Side-chain substitutions in a minibinder against a flavin reductase like domain-containing protein

The target was a flavin reductase like domain-containing protein, modelled with this sequence: MDTKALRQALGGFATGVCVITAPDMDHVDGHIVGMTANSFSSVSLAPALVQWCLDLKAHRYAVYAQAPKFGINILSGSQEALSRRFARENAHIIPEEGLISPLHPLRLNNVAAFLACDLYEARMLGDHLVIVGEITHFEADPAQGGLTFFRGKYGQIGALS

The starting minibinder had this sequence: MSEEEVEKETRKIIEERRAKGSKKKYLPIRLPSKDNPGDSLVAVVQILPGDKVNVSIVTRLERKYPHVKDVIERVFEEFGFEIQ

All structures and outcomes reported here were computed, not measured, and remain plausible but untested predictions.

The binder mutation R63->E was predicted to be harmful relative to the starting design, which remained the incumbent, or best design so far. R63, in the binder's second helix, had formed a salt bridge with target E134, whereas the variant could not be placed reliably on the target. Glutamate probably turned an attraction into a repulsion.

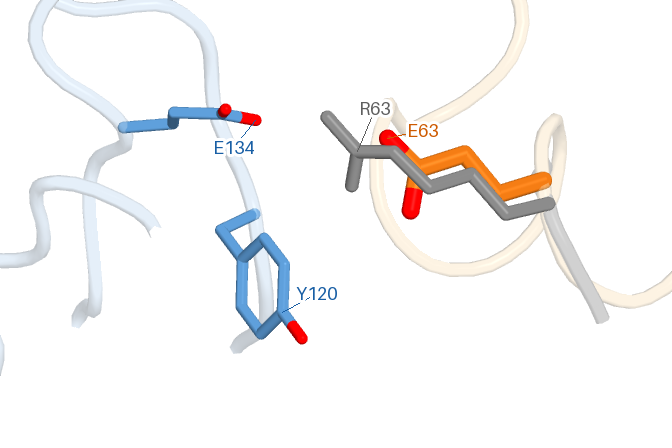
R63->E beside target Y120 and E134, with the old side chain in gray, the new one in orange and target residues in blue. Throughout, dashed lines are the polar contacts of just the one model drawn; the discussion ignores those that don't recur across predictions.

Y26->F, in the binder's first strand, was also predicted to be harmful. The tyrosine had rested against target M25, Q66 and P68, and with phenylalanine the binding mode became uncertain. Only a hydroxyl had been removed, suggesting that a polar tip mattered here, although the tyrosine showed no hydrogen bond to the target to confirm this.

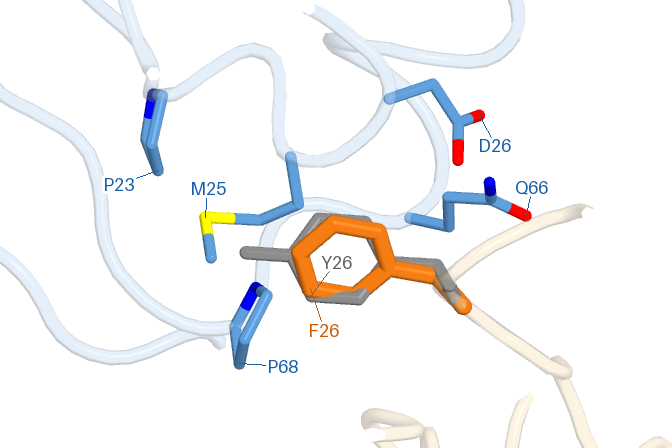
Y26->F, overlaid on the earlier pose, with target M25, D26, Q66 and P68.

The model judged R60->G harmful. From the second helix, R60 had packed against target Y120 and E121, paired its charge with E121 and made a backbone-to-backbone hydrogen bond with Y120. No dependable arrangement emerged with glycine, which offered neither packing nor charge and may also have loosened the helix.

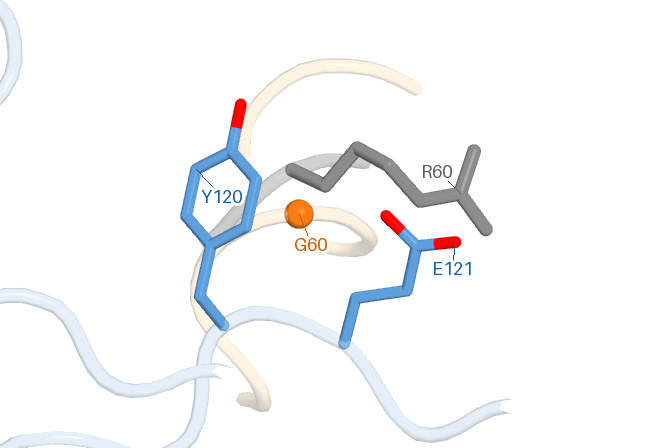
R60->G with target Y120 and E121.

For the loop mutation K25->F, the predicted effect was harmful. Binder K25 had lain against target M25 and hydrogen-bonded to its backbone, with a further backbone hydrogen bond to target D26. The variant's position was unresolved, perhaps because a rigid, nonpolar ring suited this target loop less than a flexible hydrogen-bond donor did.

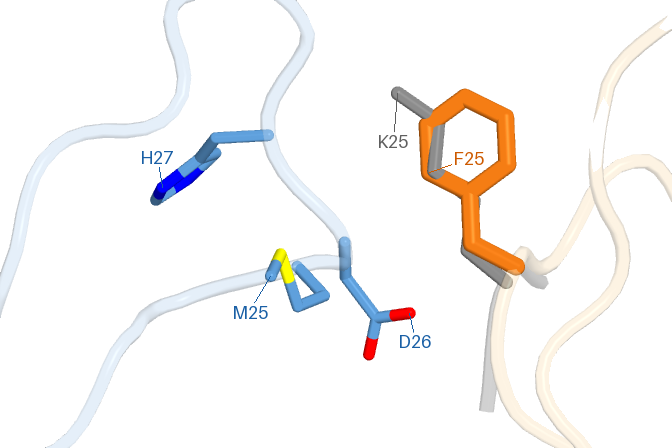
K25->F with target M25, D26 and H27.

N36->E came out as harmful in the prediction. This binder loop residue had only grazed target R123, and the variant had no convincing placement. A glutamate near an arginine might have been expected to form a salt bridge, so the contacts did not explain the result.

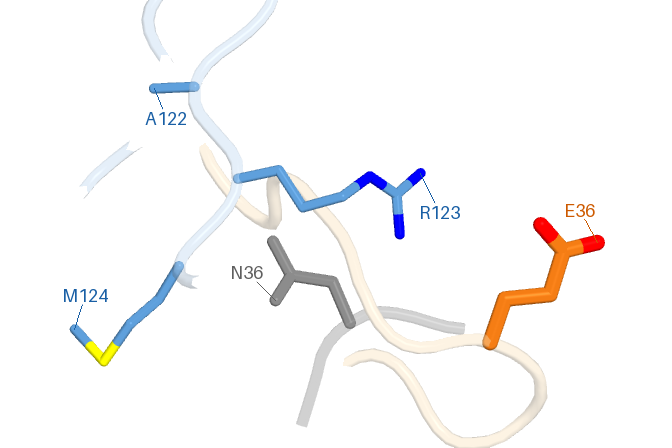
N36->E, overlaid on the earlier pose, with target A122, R123 and M124.

At the neighbouring loop position, D35->Y was predicted to be harmful, and the starting design was again retained. The aspartate had made no consistent contact with the target, yet tyrosine left the complex poorly defined. An effect on the binder loop's own shape was possible, but the contacts gave no evidence for it.

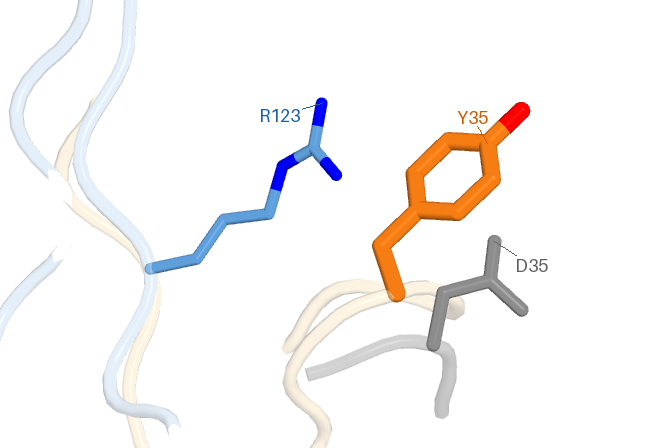
D35->Y with target R123.

S56->Y, in the binder's third strand, was predicted to be helpful, and this variant became the incumbent. Serine had scarcely reached target P68, whereas tyrosine packed against both P68 and K69. The larger side chain probably bridged a gap, offering a broad surface to the proline ring and the hydrocarbon portion of the lysine.

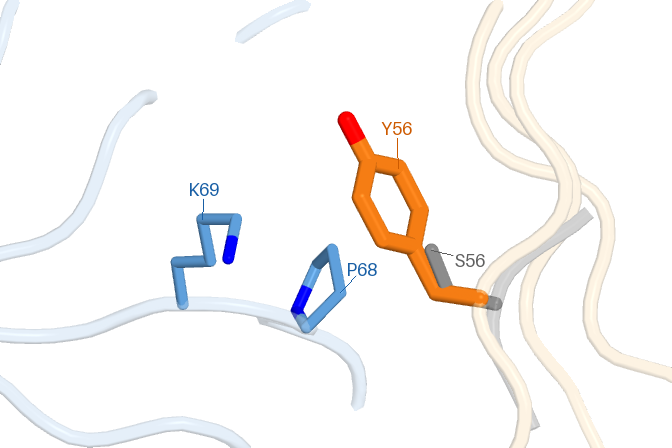
S56->Y with target P68 and K69.

On this new background, G38->L was predicted to be strongly harmful. The loop glycine had made only glancing contact with target M124, and the model could not settle on a binding mode with leucine. There may have been no room for the side chain, or the loop may have needed backbone angles that only glycine readily adopts.

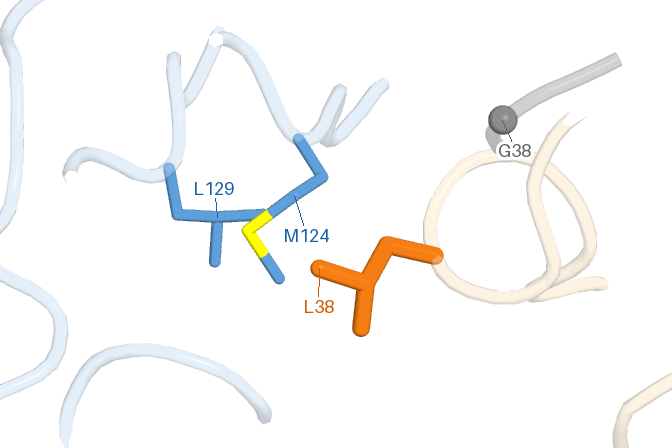
G38->L, overlaid on the earlier pose, with target M124 and L129.

N36->K appeared harmless in the model but brought no clear gain, so it was not carried forward. Where asparagine had brushed target E121 and R123, lysine packed against R123, bringing two positive charges close together. Elsewhere, a like-charge approach between binder D39 and target E121 disappeared. These gains and costs may have roughly cancelled.

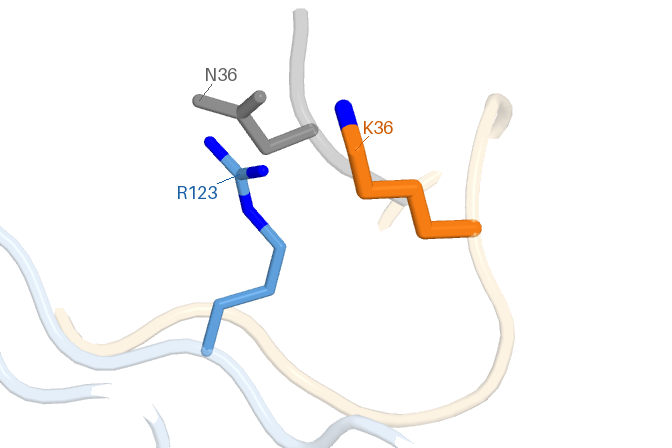
N36->K with target R123, the earlier binder overlaid on the new pose.

The prediction for T59->R was helpful, and the mutation joined S56->Y in the incumbent. In the second helix, threonine had packed against target Y120 and hydrogen-bonded to target E134. Arginine preserved the Y120 contact and a backbone-to-backbone hydrogen bond with target L119, added packing against target D118, and formed salt bridges with both D118 and E134. Its length and positive charge seemed well matched to this pair of acidic strand residues.

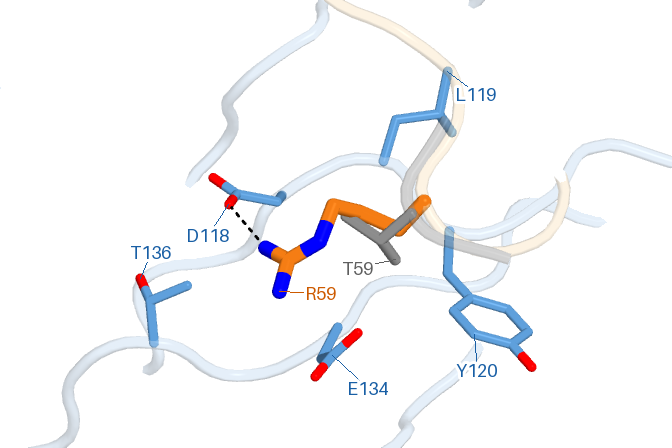
T59->R with target D118, L119, Y120 and E134.

Y26->K was predicted to be helpful and was carried forward as well. In the incumbent, the tyrosine had packed against target M25 and P68. Lysine gave up P68, lay along target M25 and Q66, and hydrogen-bonded to Q66 and to the backbone of target A62; a backbone hydrogen bond to target D26 also appeared. Taken with the phenylalanine variant, this suggested that the site favored packing combined with a polar end, and did not require an aromatic ring.

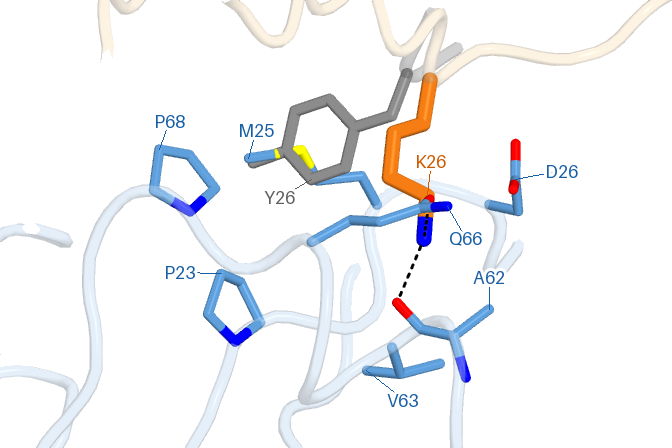
Y26->K with target M25, D26, A62, Q66 and P68.

A strongly harmful effect was predicted for L41->W. This binder loop leucine had lightly touched target A65, Q66 and L119. Tryptophan packed against Q66, but binder Y56 lost its contact with target K69. The bulky ring may have shifted the binder, gaining a local contact at the expense of the wider fit.

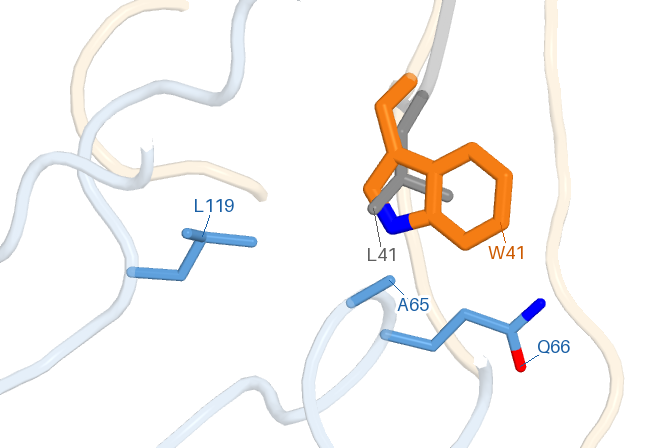
L41->W with target A65, Q66 and L119.

Q46->F, in the binder's second strand, was likewise predicted to be very harmful. Glutamine had packed against target M25. Phenylalanine contacted both M25 and target P68, while binder K26 lost its own packing against M25. The ring plausibly competed with the lysine for the same small patch.

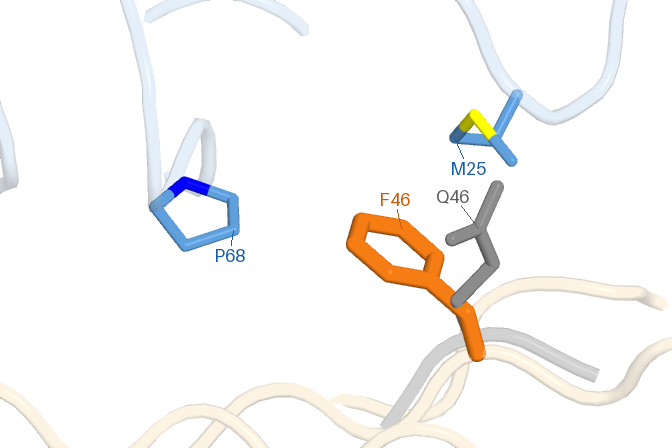
Q46->F with target M25 and P68.

The model found Y56->F harmless, with essentially no change, and the incumbent kept its tyrosine. Both rings packed against target P68 and K69. The earlier advantage over serine therefore probably came from the ring, with little contribution from the hydroxyl.

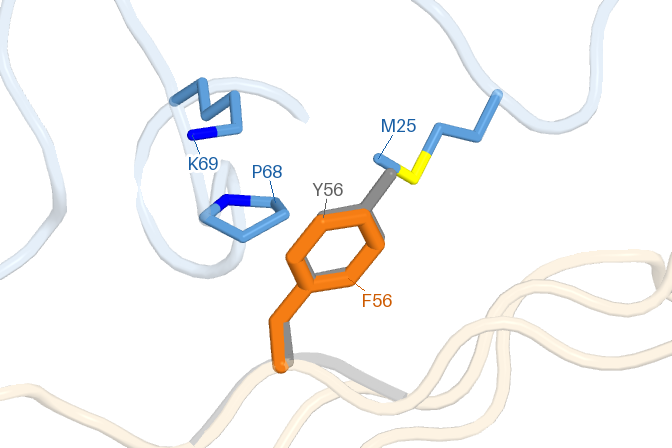
Y56->F with target M25, P68 and K69.

Repeated on the current incumbent, R60->G was predicted to be severely harmful. The arginine had still packed against target Y120 and E121, with its backbone hydrogen bond to the former and salt bridge to the latter, and glycine again left the binder without a reliable placement. The gains elsewhere, including the adjacent binder R59, apparently could not compensate.

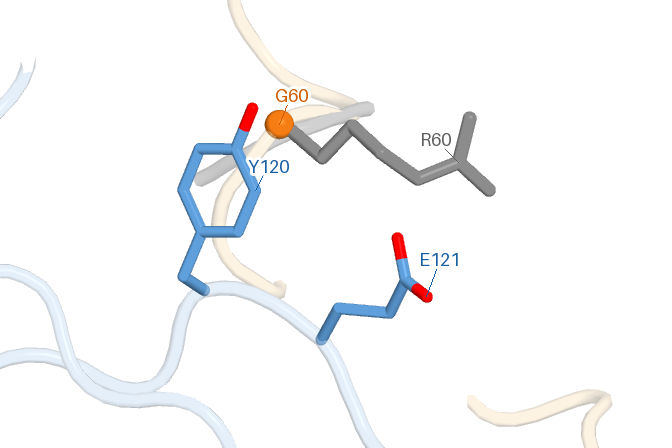
R60->G, overlaid on the earlier pose, with target Y120 and E121.

The best design overall carried S56->Y, T59->R and Y26->K. It was predicted to be far better than the starting design, and its interface was modelled with confidence. Its sequence was: MSEEEVEKETRKIIEERRAKGSKKKKLPIRLPSKDNPGDSLVAVVQILPGDKVNVYIVRRLERKYPHVKDVIERVFEEFGFEIQ

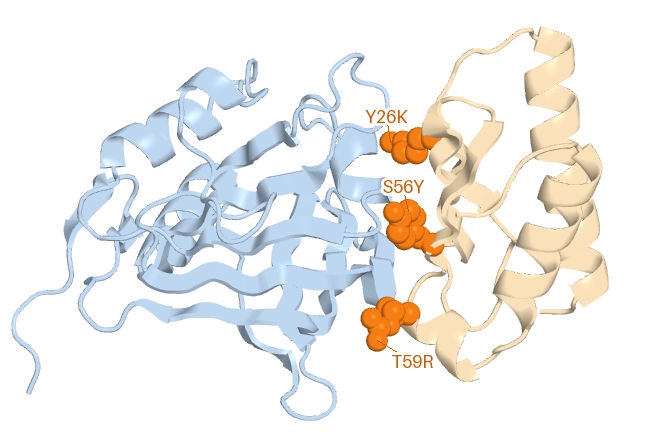
The whole final complex, with the target in pale blue, the binder in pale orange and the side chains that differ from the start as orange spheres.

Taken together, the predictions favored a binder that engaged two regions of the target with different chemistry. Along the target's acidic strands, they favored arginines on the binder's second helix: R59 paired with target D118 and E134, R60 with target E121, and R63 with target E134, alongside backbone hydrogen bonds to target L119 and Y120. Around target M25, Q66, P68 and K69, they favored close packing supplemented by hydrogen bonds. On the binder, this meant lysines at 25 and 26, glutamine at 46 and an aromatic ring, either tyrosine or phenylalanine, at 56. Binder P28 and V44 also packed against target Q66, but were never varied.

The predictions disfavored reversing the charge at binder position 63, removing the side chain at 60, and placing large rings at 41 or 46, where new contacts came with losses elsewhere. Phenylalanine was also a poor choice at 25 and 26. The binder loop containing D35, N36 and G38 was sensitive despite their sparse contact with the target: it tolerated lysine at 36, but fared worse with glutamate there, tyrosine at 35 or leucine at 38.